Client: How does a small protein grip a helical surface where greasy side chains lie among charged ones? My target is a MazG-like family protein from Bacillota, and I have a 75-residue minibinder.

Target sequence: MALFDREIDITRNIKIIEWLKSELLTDIANLFKVLVNGVREEVHESVAETLSNIILICYMLGRRLGVSYNSIEIKINNKIKLGIIENHDVEKYYGDLTELAKHLNSSRMQNKV

Starting binder: SSDEEEDLKEKLLFKSAIKFVESIEKLFGDDSPNSKKIRPLIKELKRVLKSGDPAEALLEGADILLKIRDVIRDD

Structure prediction before any mutation:
């Protein structure tokens, strides 16, 4: 019984991982299709929906693969810092990484208050 | 100017899309049997995303992403 239950759990985990990988590709393809019609106010909600799906799937996939949510977030913060130091184009022209760092720090302060 | 801003936005979009494709490429590994089917699709995807017409790049890119999806689902 215990060994049989472990084999069911392993099989279920493998199926979930493969499903998450396929859904990630589907969501990226959907993002490309949403952007085909150009940047308009109507598209902003569809972009936000699609991006939120992608972000959620990345966290779920990471966890199924043994990568903690915190480990992903630490790597994101380090990539933001590195992008600012290296003056990547989105930071150079728009300050996007600086603004994202402010946003993520503000969210942590709100959750701790 | 508007034309220079639009050209810069297009270059940044393609650069970000290439990084997403490289992250996806790592998910499949280099040693799997499916990597031989997926590598030419990834190469074509990178080529299409660098093309000059953004709408065609996005439509062709989406189709190629779904082809890669189908390869992993058939396995």
């Amino acid at each position: 019984m215990a060994l049989f239950d472990r084999e069911i759990d392993i099989t279920r985990n493998i199926k979930i991982i493969e499903w998450l990988k396929s859904e990630l590709l589907t969501d990226i393809a959907n993002l490309f299709k949403v952007l085909v019609n150009g940047v308009r106010e109507e598209v902003h909600e569809s972009v936000a929906e699609t991006l939120s799906n992608i972000i959620l799937i990345c966290y779920m996939l990471g966890r199924r693969l043994g990568v903690s949510y915190n480990s992903i977030e630490i790597k994101i913060n380090n990539k933001i810092k590195l992008g600012i130091i290296e003056n990547h184009d989105v930071e150079k022209y728009y300050g996007d990484l600086t603004e994202l760092a402010k946003h993520l720090n503000s969210s942590r302060m709100q959750n701790k208050v | 100017s508007s034309d220079e801003e639009e050209d810069l936005k297009e270059k940044l979009l393609f650069k970000s899309a290439i990084k997403f494709v490289e992250s996806i490429e790592k998910l499949f590994g280099d040693d799997s049997p499916n990597s031989k089917k997926i590598r030419p699709l990834i190469k074509e995807l990178k080529r299409v995303l660098k093309s000059g017409d953004p709408a065609e790049a996005l439509l062709e890119g989406a189709d190629i992403l779904l082809k890669i999806r189908d390869v992993i689902r058939d396995d």

Consultant: It has to cover the hydrophobic groups without stranding charges away from water. Every structure and effect I describe comes from computation, with no binding measurements behind it. The binder's third helix lies along the target's stretch from Ser22 to Val36, and its first helix reaches the target's Asp89 and Tyr94. We compare each mutant with the reference, the best design so far.

Client: What does L65V do in the third helix?

Consultant: Predicted binding is about the same. The binder's Leu65 touches the target's Ile28, Ala29 and Phe32; the shorter valine trades Phe32 for Leu25. New contacts elsewhere, including a hydrogen bond from binder Arg69 to target Thr26, may compensate. The reference stays.

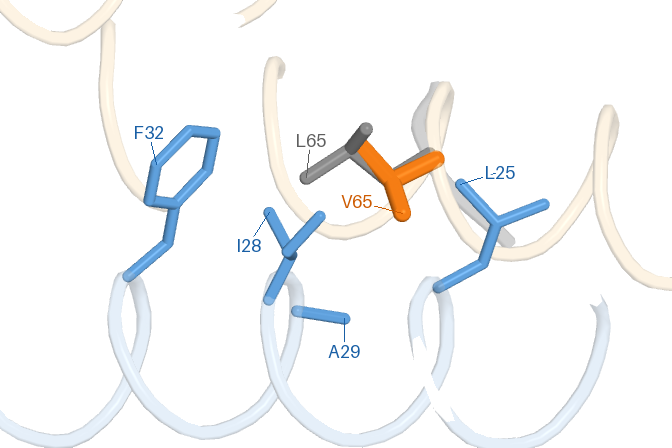
L65V beside target Leu25, Ile28, Ala29 and Phe32, with the old side chain gray, the new one orange and target residues blue. Here and below, any dashes link polar atoms that lie close in one sampled model; the text goes by what most predictions agree on, which may be fewer bonds.

Client: And A62I, one turn back?

Consultant: It is predicted to destabilize the complex severely. The binder's Ala62 sits against target Ala29 and Lys33, and with isoleucine there is no reliable placement of the binder. The helices probably approach too closely for a branched side chain.

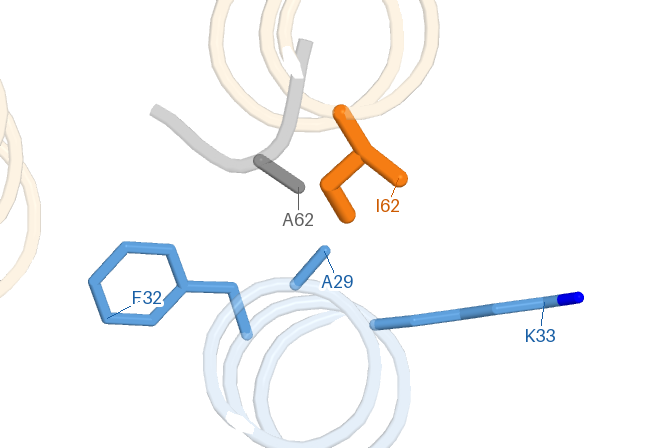
A62I with target Ala29, Phe32 and Lys33.

Client: What about L8E+K9Q in the first helix?

Consultant: The modelled interaction is essentially unchanged. Binder Leu8 leans on target Tyr94, and glutamate gives that up, apparently at little cost in this design. Neither lysine nor glutamine at position 9 holds a lasting contact.

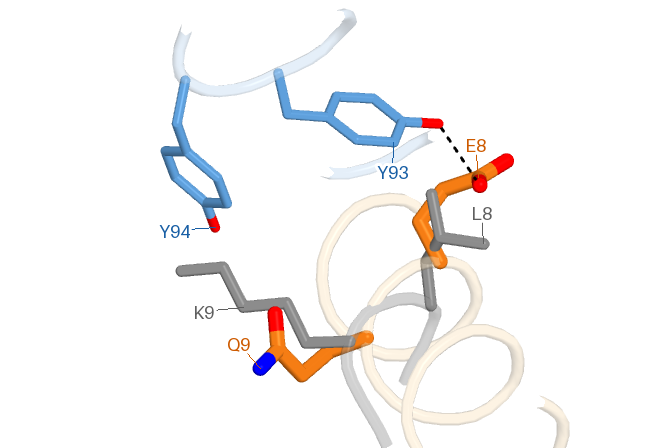
L8E+K9Q near target Tyr93 and Tyr94, with the old binder overlaid on the new pose.

Client: And K9Q+K19A?

Consultant: Again, predicted binding hardly moves. Neither of these first-helix positions engages the target consistently, before or after, so their charges seem to matter little.

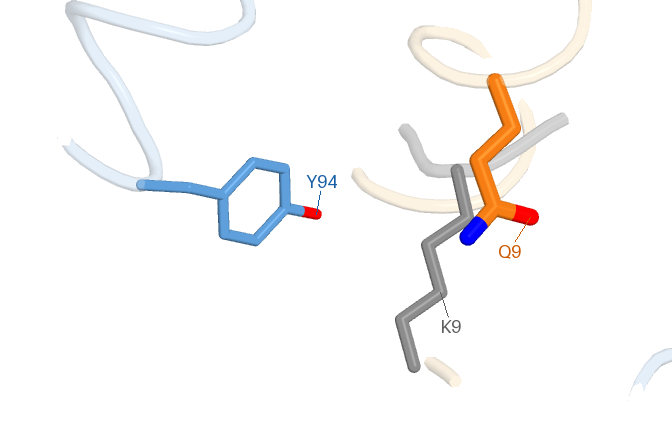
K9Q shown with target Tyr94.

Client: How does L58R fare in the third helix?

Consultant: It is expected to make little difference. Binder Leu58 covers target Phe32, Leu35 and Val36. Arginine keeps that coverage, presumably through its hydrocarbon stem, and hydrogen-bonds to the backbone of Leu35. We still have the starting design as the reference.

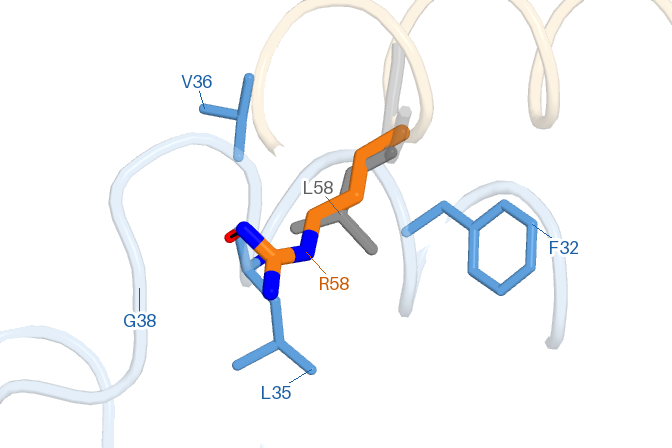
L58R with target Phe32, Leu35, Val36 and Gly38.

Client: What happens with K9Q+S32R?

Consultant: This mutant is predicted to stabilize the complex, and it becomes the reference. Ser32, in a binder loop, has no regular partner. Arginine there forms a salt bridge with target Glu18, despite the like charge of target Lys21 nearby, and binder Phe28 gains contact with target Leu25. Gln9 remains unengaged. The salt bridge is a plausible cause, though no mutant tests S32R alone.

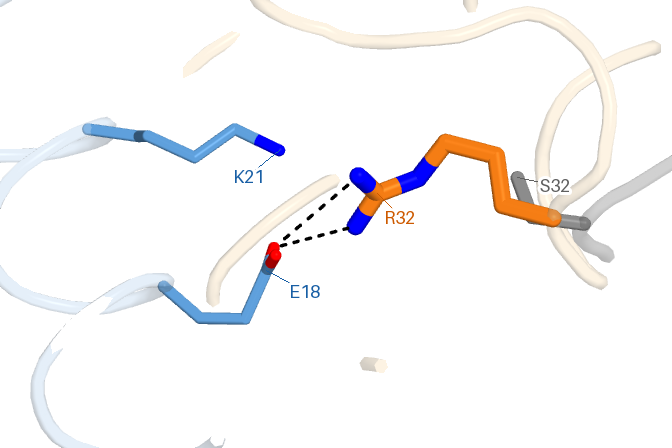
S32R near target Glu18 and Lys21, with the old binder overlaid on the new pose.

Client: With both edits carried forward, what does R73Y do?

Consultant: Predicted binding is weaker. Binder Arg73, late in the third helix, hydrogen-bonds to target Ser22 and pairs with the charge of target Glu23. Tyrosine preserves the hydrogen bond but cannot form the salt bridge, which suggests that the charge matters.

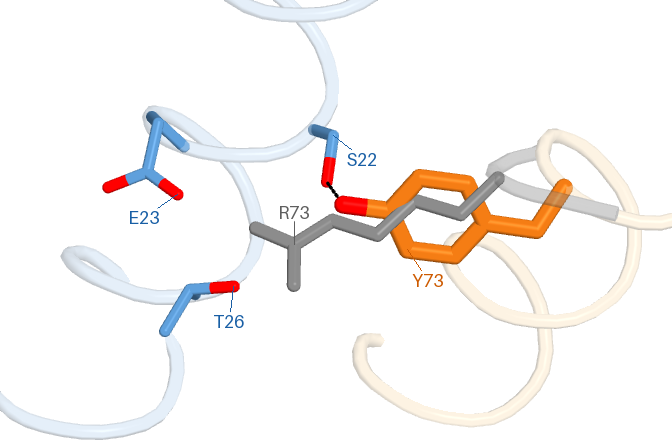
R73Y with target Ser22, Glu23 and Thr26.

Client: And F28N, in the loop after the first helix?

Consultant: The modelled interaction gets much weaker. The ring of binder Phe28 rests against target Lys21 and Leu25, while the small, polar asparagine finds no stable partner. The backbone of binder Leu27 also loses its hydrogen bond to Lys21, so the ring may hold this whole corner in place.

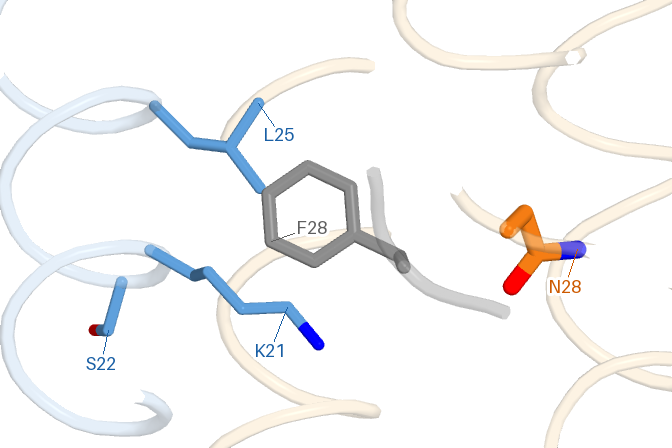
F28N with target Lys21, Ser22 and Leu25.

Client: What about R69N in the third helix?

Consultant: That is expected to hurt. Binder Arg69 lies across target Ser22 and Leu25 and hydrogen-bonds to Thr26. Asparagine keeps those partners and adds hydrogen bonds to Ser22, but binder Arg73 loses its salt bridge to target Glu23 and its snug fit against Ser22. The local gain may not repay that loss.

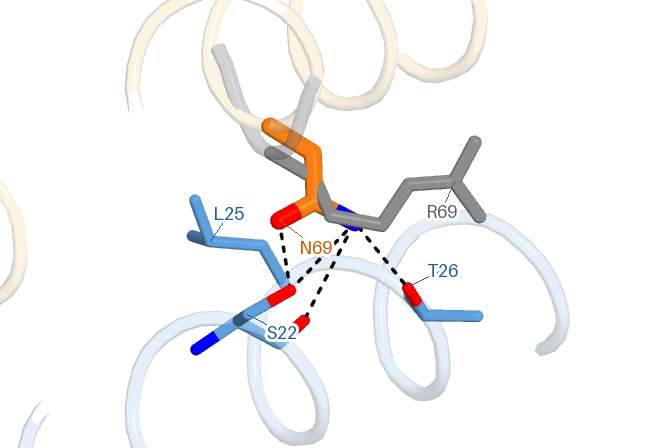
R69N with target Ser22, Leu25 and Thr26.

Client: What does L65V do on the current reference?

Consultant: This time predicted binding is far weaker. Leucine's contacts with target Ile28, Ala29 and Phe32 give way to an arrangement too uncertain to interpret. The starting design tolerates the same edit, so the effect seems to depend on the surrounding sequence, and the contacts do not show why.

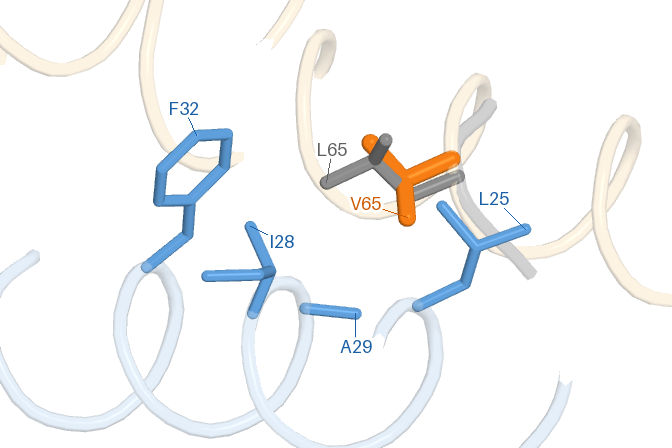
L65V with target Leu25, Ile28, Ala29 and Phe32.

Client: And L65A+R73Y?

Consultant: The pair is predicted to destabilize the complex greatly, leaving no trustworthy binding geometry. Alanine removes most of the side chain that meets target Ile28, Ala29 and Phe32, and tyrosine removes the charge facing target Glu23. R73Y alone is less damaging, so L65A probably adds to the harm.

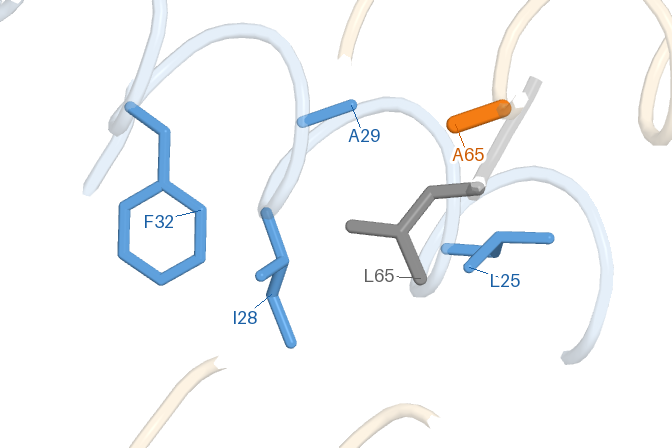
L65A with target Leu25, Ile28, Ala29 and Phe32.

Client: How about A17M in the first helix?

Consultant: The modelled interaction gets stronger, making this mutant the reference. Binder Ala17 has no persistent contact, whereas the long, flexible methionine reaches target Phe32. The helix appears to settle more fully too: its Leu13 meets target Leu35, its Leu12 touches target Asp89, and its Lys15 forms a salt bridge with that aspartate.

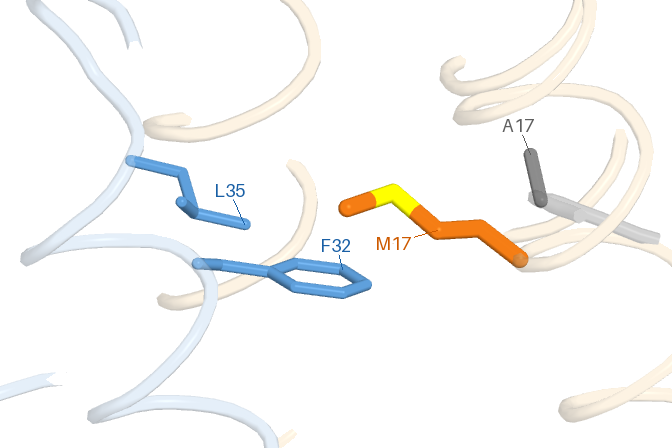
A17M near target Phe32 and Leu35, with the old binder overlaid on the new pose.

Client: Keeping Met17, what does L13V do a turn away?

Consultant: Binding is predicted to weaken. Binder Leu13 reaches target Leu35, and valine loses that contact. It is just as nonpolar but probably too short.

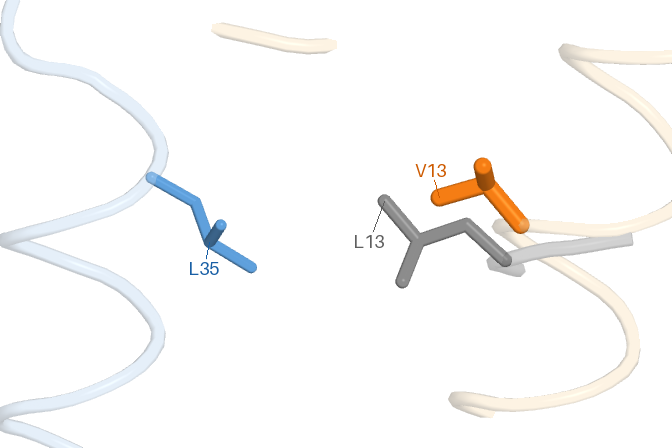
L13V with target Leu35.

Client: And L8E by itself?

Consultant: Here it is expected to hurt a great deal. In this reference binder Leu8 lies against target Tyr93, which glutamate only grazes. The edit is tolerated alongside K9Q in the starting design, so perhaps a charge becomes costly once the first helix is more closely seated.

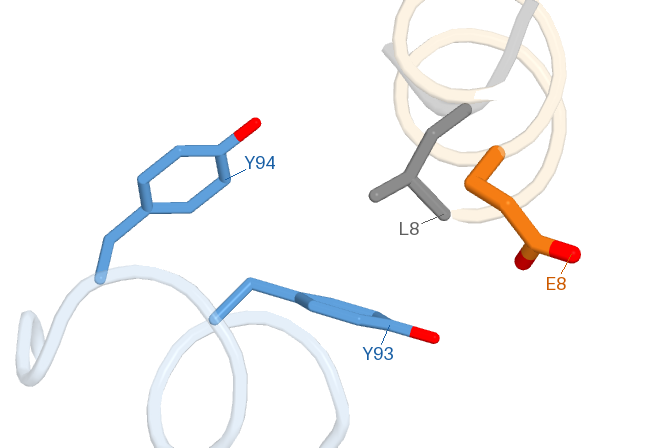
L8E with target Tyr93 and Tyr94.

Client: What about F20N+L49N?

Consultant: Predicted binding is much weaker, and the binder has no dependable position. Phe20 in its first helix touches target Ile28, and Leu49 in its second touches target Phe32. Polar amides suit those greasy partners poorly and might also loosen the binder's own fold, but the two edits' effects cannot be separated.

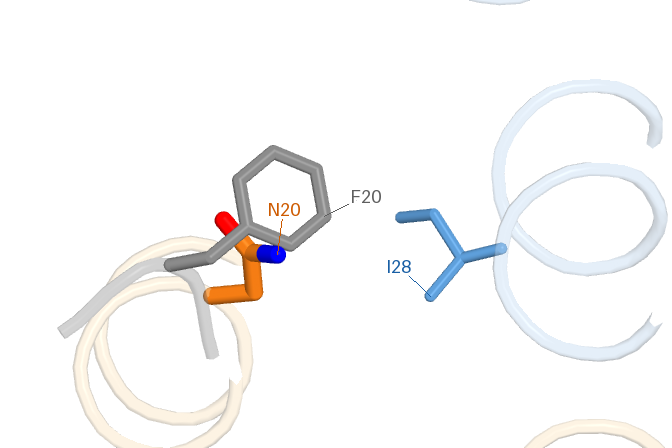
F20N with target Ile28.

Client: And F20I?

Consultant: It is predicted to stabilize the complex and becomes the reference. Isoleucine keeps the contact that phenylalanine makes with target Ile28. Binder Ile24 now reaches Ile28 too, and binder Glu5 lies against target Tyr94 and hydrogen-bonds to it. A smaller hydrophobic side chain may let the first helix fit more closely.

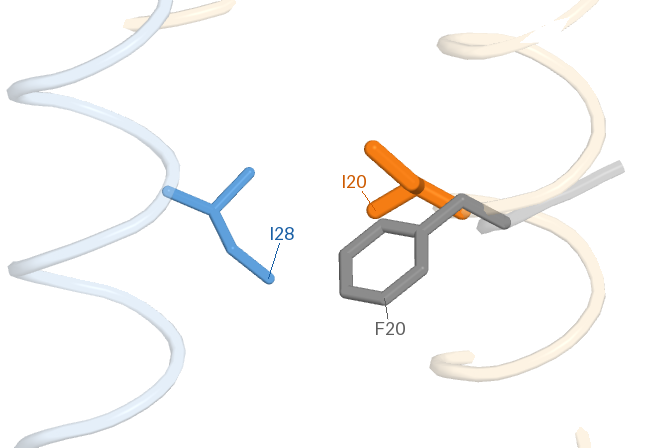
F20I with target Ile28.

Client: Which design comes out best overall?

Consultant: That one, carrying K9Q+A17M+F20I+S32R. Its predicted binding is far stronger than the starting design's, and its interface is modelled with confidence.

Final binder: SSDEEEDLQEKLLFKSMIKIVESIEKLFGDDRPNSKKIRPLIKELKRVLKSGDPAEALLEGADILLKIRDVIRDD

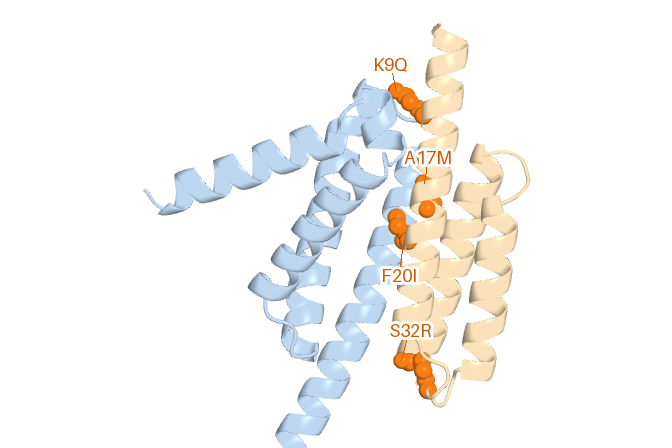
The whole final complex, with the target pale blue, the binder pale orange and side chains that differ from the start as orange spheres.

Client: So what does this target want from a binder?

Consultant: The predictions favor hydrophobic cover over the target's Leu25, Ile28, Phe32, Leu35 and Val36. On the binder, that means leucine at 13 and 65, methionine at 17, isoleucine at 20 and phenylalanine at 28, supported by Ile24, Leu49 and Leu58, though arginine also serves at 58 in the starting design. Binder position 62 is best kept small opposite target Ala29, and position 8 nonpolar beside target Tyr93 and Tyr94.

Around that patch, they favor positive binder residues facing the target's acids: Arg32 at Glu18, Arg73 at Glu23 and Lys15 at Asp89, with Arg69 retained near Ser22. They argue against bulk at binder position 62, shorter side chains at 13 or 65, polar replacements at 8 or 28 or at 20 and 49 together, and extra hydrogen bonds that come at the price of a salt bridge.